# Side-chain substitutions at a nanobody–nucleotidyltransferase interface

The target was a bacterial polymerase beta nucleotidyltransferase domain-containing protein.

Target sequence: MKFDKAVLFGSYVAGRPEEYSDIDIGLFMDRLDDNVDYLKLMSSLYHVAMEIDVLIEPHLFIREEDKSGFGEEIEKKGVVIEENR

Starting nanobody, numbered sequentially along the chain: QVQLVESGGGSVQAGGSLRLSCAASGSTFRGRPMGWFRQAPGKEREGVAALNWARGSTYYADSVKGRFTVSLDNAKNTVYLQMNSLKPEDTALYYCAATTPGSYYSLNERFAAYWGQGTQVTVSA

The two are predicted to dock like this:
């Protein structure tokens, strides 16, 4: 719930929107509280996204858990939509 | 720490079946999207099957669709890969993988943050 950045990525960022209908939105935070039920969190995010636009696919990126560096790459290369301090 | 341990690999004749298991340990599992990848000798690792049970979706490579089924037992923190109608081409080291929390999961290994050690599957003609 306390995301500090939202980023557009995927096919819309790559300039091929006609080949892909999904809108991939990355939601970033530093850490996930240990008592948070991930399944319930993600189910709510999918529900909210569908209310805005059924084509939106939300992705949660936890920087502390970004072992592959993929989240860092998306944060750097994606199009920032919203940023909170 | 997240640890993923695969089991259930082995040798089988073409047409046979195997069921792979991937047990997740540690407190970080919490329903993360999970999937199976494989690497045959001399080939690049490829995605086989994935489950995003928060979304209620499964994904399969075309080469295994209709033959393999991925499933999850959240109470046991275990993902299964049921492999039926096995072919020699399915011979590979099979890896279980889990994403960072909340990442959209597809058959792209770049979403995977945690990997098991792999379990060998060998299918003889």
């Amino acid at each position: 719930m306390k995301f500090d950045k939202a980023v557009l990525f995927g096919s819309y960022v790559a300039g091929r929107p006609e080949e892909y209908s999904d809108i991939d939105i990355g939601l970033f935070m530093d850490r996930l509280d240990d008592n948070v039920d991930y399944l319930k969190l993600m189910s709510s995010l999918y529900h909210v996204a569908m209310e805005i636009d059924v084509l939106i696919e939300p992705h949660l990126f936890i920087r502390e858990e970004d072992k592959s560096g993929f989240g860092e790459e998306i944060e750097k290369k994606g199009v920032v939509i919203e940023e909170n301090r | 720490q997240v640890q993923l341990v695969e089991s259930g690999g082995g040798s089988v004749q073409a047409g046979g079946s195997l069921r792979l298991s991937c047990a997740a340990s540690g407190s970080t599992f919490r329903g993360r999207p999970m999937g199976w990848f494989r690497q045959a000798p001399g080939k690049e690792r490829e995605g086989v099957a994935a489950l995003n049970w928060a979304r209620g979706s499964t994904y399969y490579a075309d080469s295994v669709k209709g033959r393999f089924t991925v499933s999850l037992d959240n109470a046991k923190n275990t993902v299964y890969l049921q492999m039926n109608s096995l072919k020699p081409e399915d011979t590979a080291l099979y890896y279980c993988a889990a994403t960072t929390p909340g990442s959209y999961y597809s058959l792209n290994e770049r979403f995977a943050a945690y990997w098991g050690q792999g379990t060998q599957v060998t299918v003889s003609a």

All structures and binding outcomes described here were computed predictions, and none was measured experimentally.

## CDR3 and its neighbouring loops

The first design, T99→F + T100→A + N108→S, was predicted to bind on par with the starting nanobody, which remained the baseline, the best design so far. Of these CDR3 residues, only T100 had grazed the target, at L60, F61, E65 and D66, and alanine kept just the contact with E65. The pose shifted, bringing CDR1 against target D37, Y38 and L39 while binder R110 lost its packing on target F70. These changes may have offset each other.

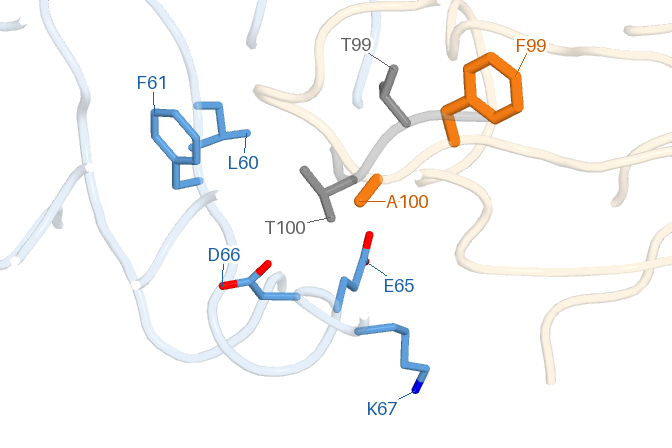
T100→A and T99→F are shown with target L60, F61, E65, D66 and K67, with old side chains in gray, new ones in orange and target residues in blue. Only one of the repeated predictions is pictured each time, with dashes for its possible hydrogen bonds; the discussion ignores those that don't recur across predictions.

As a variant of the baseline, R30→K + S103→D + S106→L was modelled as an equally effective binder and was not kept. Lysine 30 stayed marginal, and position 106 made no lasting contact before or after. Aspartate 103 placed a negative charge near target E57, while binder W53 lost its packing on target L39 and binder G102 its backbone hydrogen bond with target L60. The contacts did not explain why these apparent costs were tolerated.

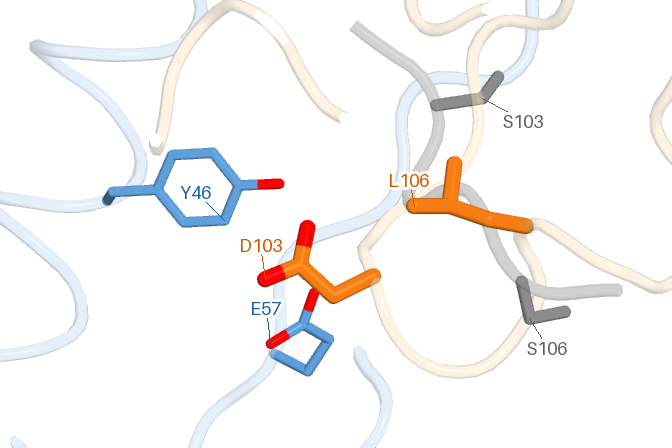
S103→D and S106→L are shown with target Y46 and E57, the old binder laid onto the new pose.

With W53→T + P101→F + S106→R + A113→N, predicted affinity climbed, and this design became the baseline. Proline 101 had rested on target Y38, I62 and E65, whereas phenylalanine lay against L60, F61, D66 and F70 and hydrogen-bonded to Y38 through its backbone. Alanine 113 had simply leaned on target K67, but asparagine hydrogen-bonded to the backbone of E65, K67 and S68. Binder T53 only brushed target L39, where tryptophan had packed, and R106 only brushed target D22. An aromatic ring on a largely hydrophobic patch and an amide against a loop backbone were both plausible gains, though neither was isolated.

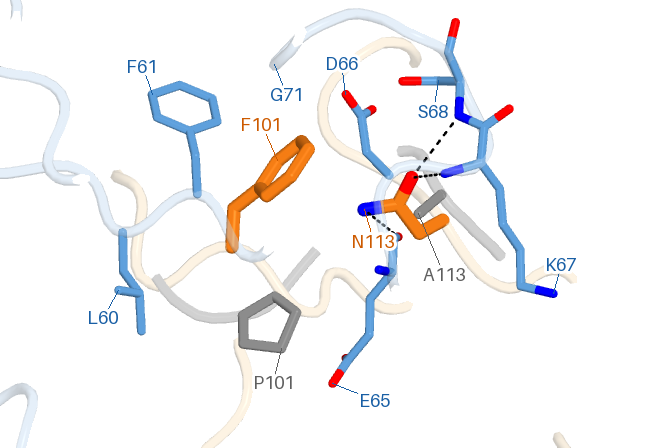
P101→F and A113→N are shown with target L60, F61, E65 to S68 and G71.

Carrying T100→P + F101→P + N113→L, the binder was predicted to interact far more weakly than the baseline. It could not be placed reliably, so only the former contacts offered clues. Binder T100 had hydrogen-bonded to target E65, F101 had covered the hydrophobic patch, and N113 had held the target's E65–S68 loop. Leucine cannot form side-chain hydrogen bonds, and consecutive prolines may also have distorted CDR3.

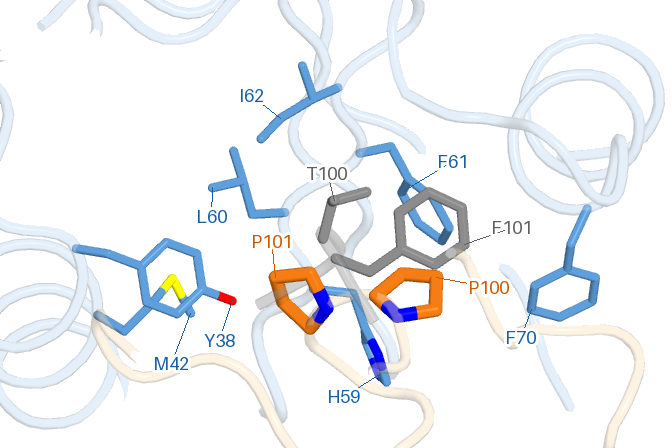
F101→P and T100→P are laid onto the earlier pose, with target Y38, M42, H59 to I62 and F70.

## The CDR2 side of the interface

The T53→V design was expected to bind about as tightly as the baseline and was not adopted. Valine, similar in shape to threonine but lacking its hydroxyl, made the same glancing contact with target L39. Hydrogen bonds from binder G102 and N113 to the backbone of target L60 and K67, respectively, disappeared without evident cost. The hydroxyl at position 53 therefore seemed dispensable.

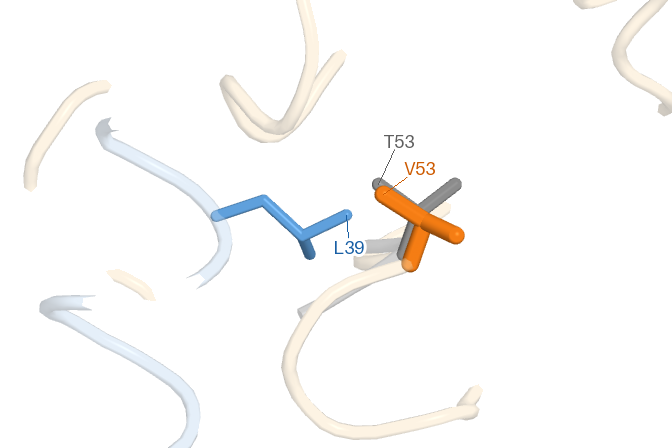
T53→V is shown beside target L39.

Relative to the baseline, A54→E + R55→S + Y114→W was a weaker predicted binder, with no dependable binding geometry. Binder A54 had sat against M42 and Y46 on a target helix, while R55 had lain along Y46 and formed a salt bridge with target E57. Removing that positive charge and adding a negative one beside it probably suited this site poorly. Binder Y114 had only skimmed target E65 and K67, but a cost from the larger tryptophan could not be excluded.

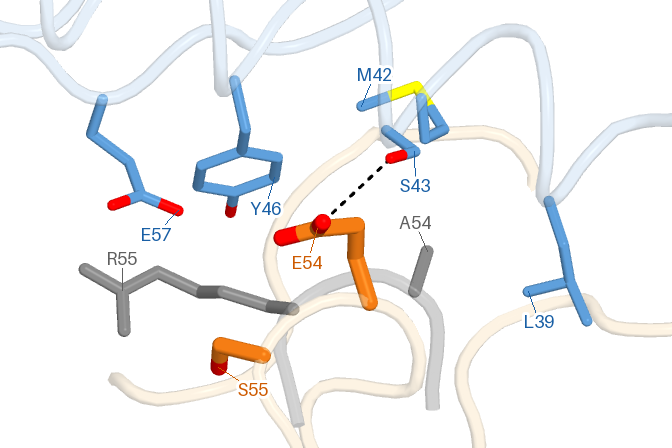
A54→E and R55→S are shown with target L39, M42, S43, Y46 and E57.

## The target surface from E57 to E73

When T28→A + Y104→S + R110→I was introduced, computed affinity slipped and the pose became uncertain. Binder T28 had contacted target D34, and Y104 had rested on target E57. Binder R110 had combined a backbone hydrogen bond to target S68, packing against F70 and a salt bridge with E73. Isoleucine could not supply the charge, and the other substitutions shortened contacting side chains, so any of them may have contributed.

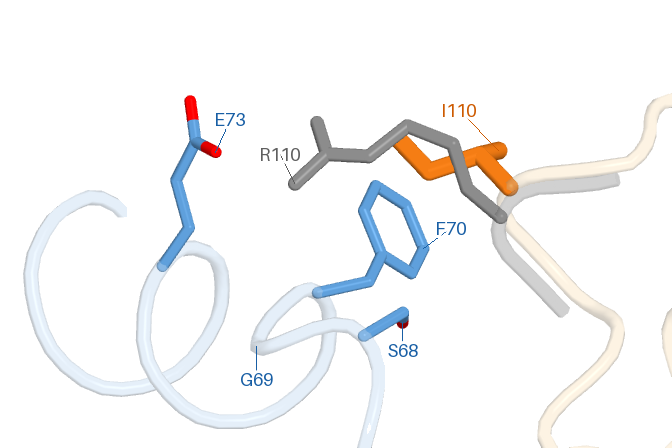
R110→I is shown with target S68, G69, F70 and E73.

With T100→V + G102→Y + F111→Y, the binder formed a stronger modelled interaction, and this design became the baseline. Tyrosine 111 retained phenylalanine's packing on target H59 and F70 and added a hydrogen bond to H59. By contrast, neither V100 nor Y102 held a lasting contact, although T100 had bonded to target E65 and the G102 backbone to target Y38, Y46 and L60. The pose shifted, moving binder F101 off target Y38 and F61 and onto H59. The new hydroxyl at 111 offered one explanation, but its effect could not be separated from this rearrangement.

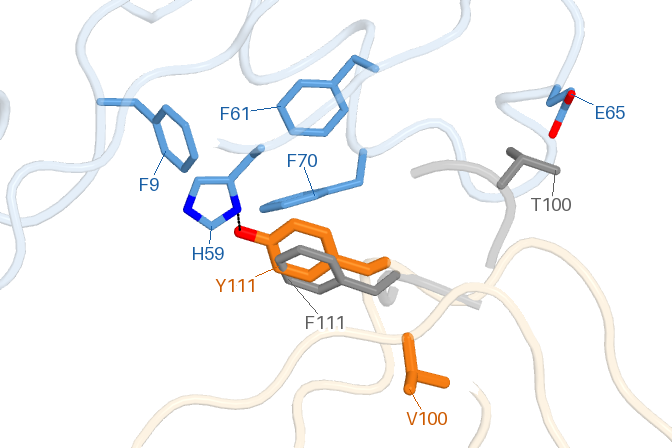
F111→Y and T100→V are shown with target F9, H59, F61, E65 and F70.

## CDR1 and its partner loops

The M34→V design was predicted to bind more loosely than the new baseline. Neither side chain at this CDR1 position engaged the target steadily, so the contacts gave no explanation. This residue usually points into a nanobody's core, where a shorter, branched side chain may have supported the loops less well.

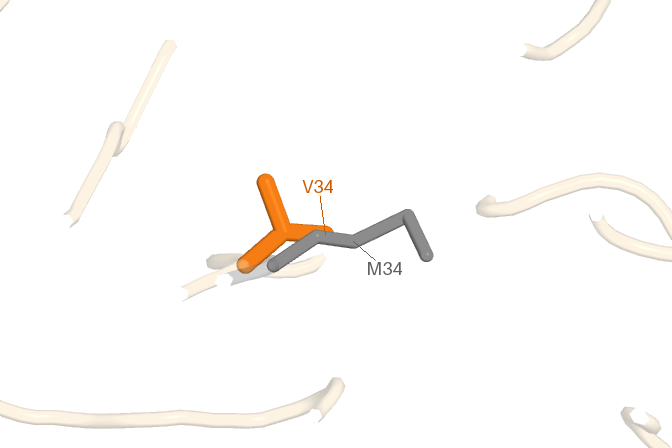
M34→V is shown with no target residue close enough to be drawn.

As a variant of the baseline, G31→S + F101→L + N113→R + Y114→R was a far weaker predicted binder and found no convincing placement. Binder G31 had been peripheral, but F101 had packed against target E57 and H59, N113 had hydrogen-bonded along the target's E65–S68 loop, and Y114 had lain on K67. The long arginines probably fitted that loop poorly and may have been repelled by its lysine, although the smaller side chain at 101 could also have mattered.

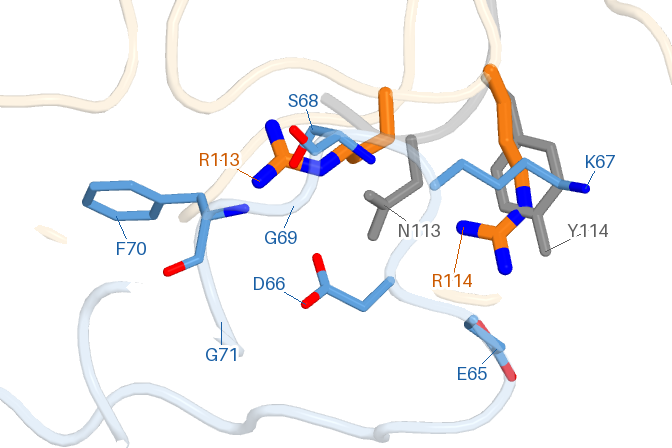
N113→R and Y114→R are laid onto the earlier pose, with target E65 to G71.

Where R30→F + G31→M + T53→W was made, predicted affinity fell sharply, and no reliable complex emerged. Binder R30 and G31 had only grazed target Y38 and L39, and T53 only L39, so lost contacts explained little. Tryptophan had been accommodated at 53 in the starting nanobody. The combined bulk near target L39, or the loss of glycine's flexibility, was therefore a likelier cause than that residue alone.

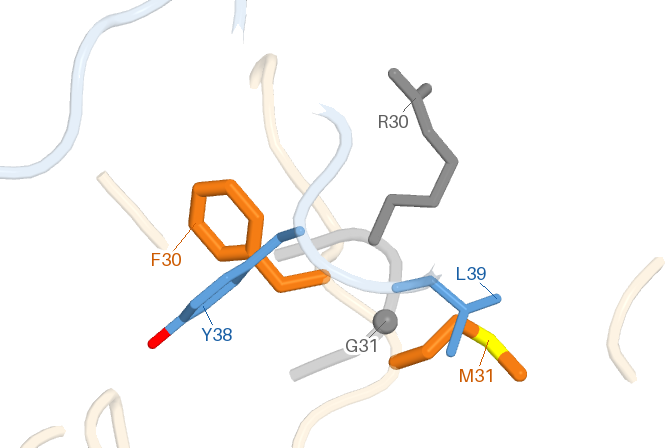
R30→F and G31→M are shown with target Y38 and L39.

Carrying R32→V + F101→W + A112→R, the binder had a much weaker computed interaction than the baseline, and its orientation was unresolved. Binder R32 had packed against target Y38 and formed a salt bridge with E65, a dual role that a short, uncharged valine could not fill. Enlarging F101 beside target E57 and H59, and A112 beside target S68, may have added crowding.

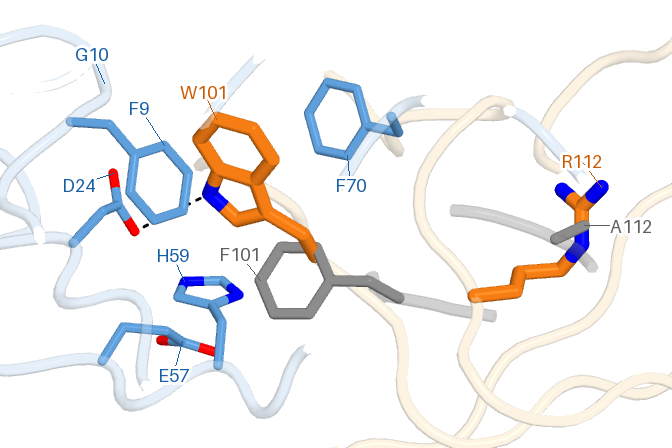
F101→W and A112→R are shown with target F9, G10, D24, E57, H59 and F70.

## Target F70 and the adjoining loop

The R110→S design was expected to bind more loosely than the baseline. Serine kept only a faint contact with target S68, giving up the backbone hydrogen bond there, the packing on F70 and the salt bridge with E73. The pose also shifted, and binder Y111 ceased to pack against target H59. This isolated substitution suggested that arginine's reach, its charge or both were useful.

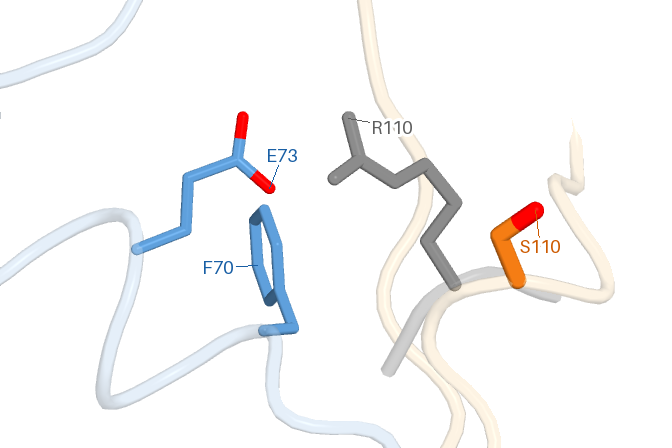
R110→S is shown with target F70 and E73.

Compared with the baseline, N113→F was modelled as a far weaker binder, for which no trustworthy pose was obtained. Asparagine had hydrogen-bonded to the backbone of target E65, K67 and S68, bonded further to S68 and packed against D66. A phenyl ring is larger and cannot replace those bonds. Since this substitution sufficed for a large loss, the target loop appeared to favor a compact polar partner, consistent with the earlier designs containing leucine or arginine here.

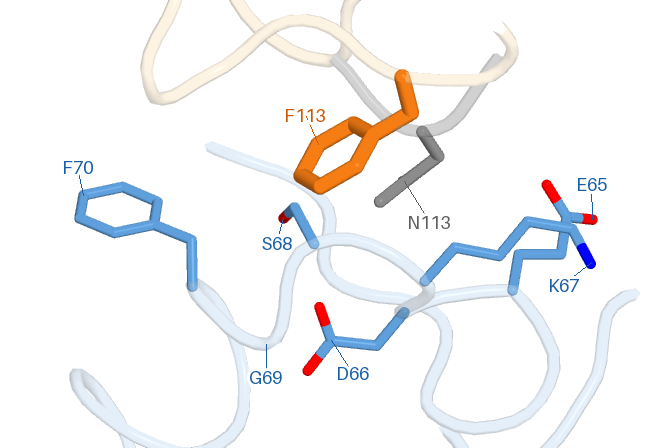
N113→F is laid onto the earlier pose, with target E65 to F70.

With R30→G + F101→L + Y111→M, predicted affinity declined. Position 30 remained marginal. Leucine 101 packed on target H59 and F70 in place of E57 and H59, while methionine 111 kept target F70 and gained F61 but lost both the packing and the hydrogen bond at H59. Hydrophobic contact thus persisted, suggesting that ring shape or the tyrosine hydroxyl mattered, although glycine might also have loosened CDR1.

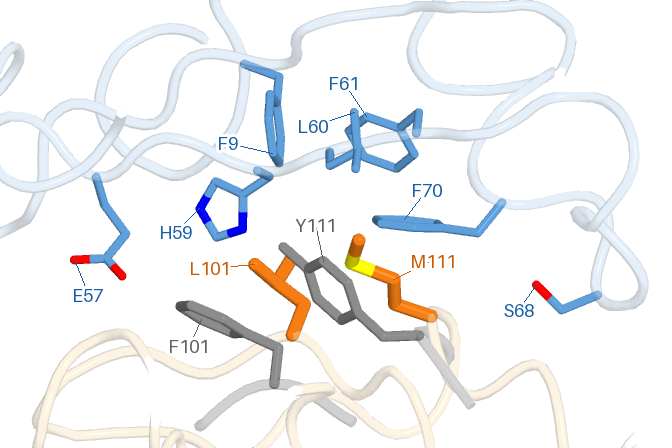
Y111→M and F101→L are shown with target F9, E57, H59, L60, F61, S68 and F70.

Bearing R32→S + P33→K + R55→G + N113→T, the binder formed a far weaker predicted interaction and could not be positioned with confidence. The substitutions removed the arginines that had paired with target E65 and E57, and replaced a rigid proline that had lightly touched target Y38. Threonine 113, though polar, probably could not reproduce asparagine's bonds to the target loop. The loss could not be apportioned among these changes.

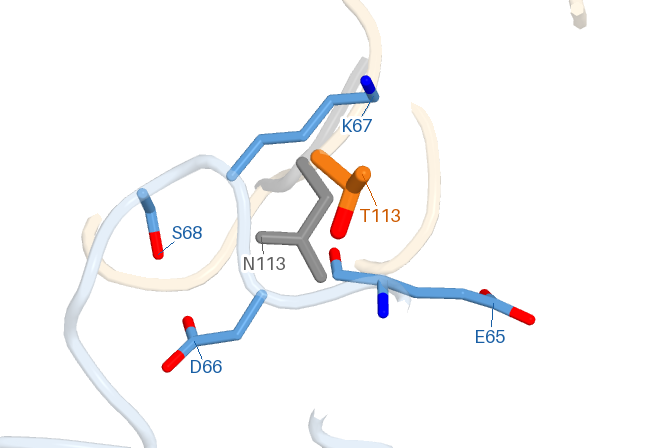
N113→T is laid onto the earlier pose, with target E65, D66, K67 and S68.

## The CDR3 base and the interface rim

The T99→L design was predicted to bind far more tightly than the baseline and replaced it. Neither threonine nor leucine made a persistent target contact. Instead the pose shifted, so that binder S27 hydrogen-bonded to and packed against target D34, and T28 settled on target L32. Binder A54 and Y111 lost their packing on target M42 and H59, respectively. Leucine presumably acted indirectly, perhaps by repacking the base of CDR3. Hydrophobicity alone might not suffice, since phenylalanine here had brought no gain in the first design, albeit alongside other substitutions.

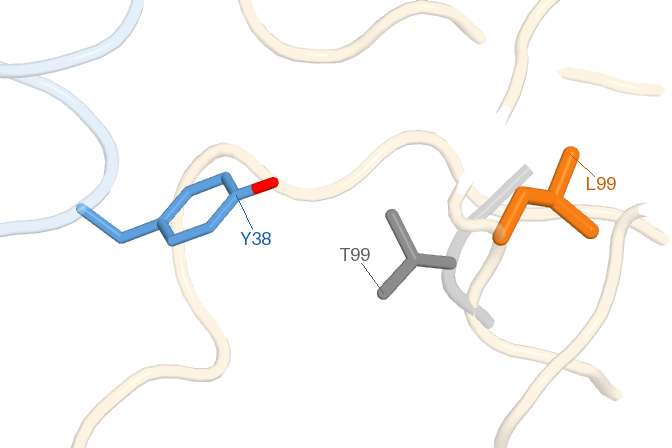
T99→L is shown with target Y38.

As a variant of this baseline, R30→W + R106→Y + Y114→A was a much weaker computed binder, without a well-defined pose. All three original residues had by now become engaged. Binder R30 shared a backbone hydrogen bond with target L39, R106 bonded to the backbone of target E18 and lay against E19, and Y114 both packed on and bonded to target E65. Losing a positive charge beside an acidic loop, truncating the tyrosine and adding a bulky ring to CDR1 were all plausible costs.

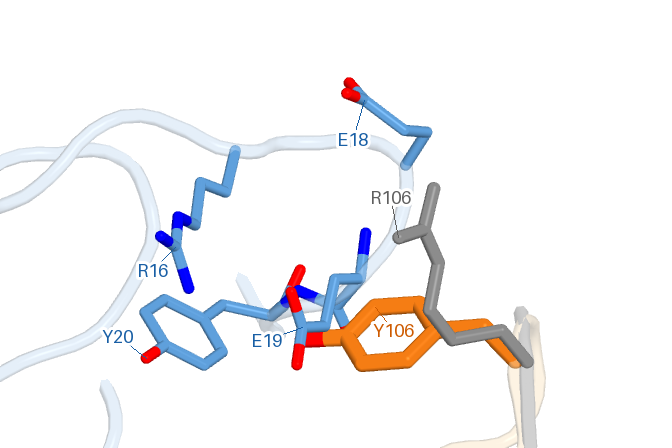
R106→Y is laid onto the earlier pose, with target R16, E18, E19 and Y20.

## The interface as a whole

The best design was the one that introduced T99→L, having inherited W53→T + P101→F + S106→R + A113→N and T100→V + G102→Y + F111→Y. It was predicted to bind far better than the starting nanobody, through a confidently modelled interface.

Final sequence: QVQLVESGGGSVQAGGSLRLSCAASGSTFRGRPMGWFRQAPGKEREGVAALNTARGSTYYADSVKGRFTVSLDNAKNTVYLQMNSLKPEDTALYYCAALVFYSYYRLNERYANYWGQGTQVTVSA

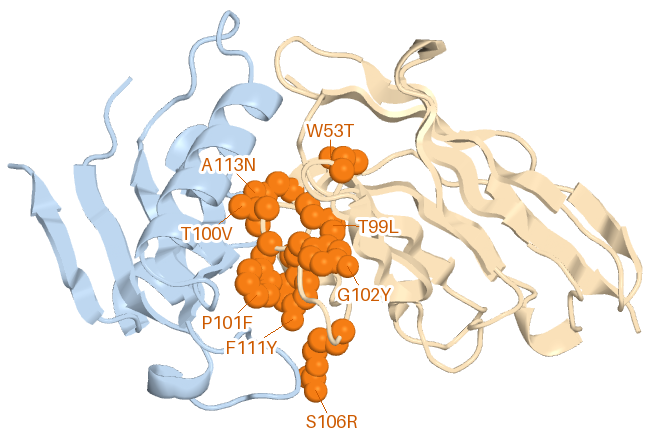
The whole final complex is shown with the target in pale blue, the binder in pale orange and side chains that differ from the start as orange spheres.

The predictions favored an interface carried mainly by CDR3. Single substitutions gave the clearest support to asparagine at 113, against the backbone of the target's E65–S68 loop, and to arginine at 110. In the final pose that arginine lay on target F70 and paired with E19 rather than E73, despite the nearby positive charge of target R16. Leucine at 99 and methionine at 34 of the binder were also preferred, although neither steadily touched the target.

Evidence from combined substitutions was less direct. It favored aromatic binder residues at 101, where phenylalanine finally met target F9, Y20, H59 and F70, and at 111, where tyrosine met target E19 and F70. Around them, the target's glutamates were matched by arginines and tyrosines: binder R32 and Y114 at E65, R55 and Y104 at E57, and Y105 and R106 at E18 and E19. Binder position 53 accepted threonine or valine equally. The predictions argued against removing the salt-bridging arginines, placing a bulky or nonpolar residue at 113, introducing consecutive prolines at 100 and 101, or crowding several large hydrophobic side chains beside target Y38 and L39.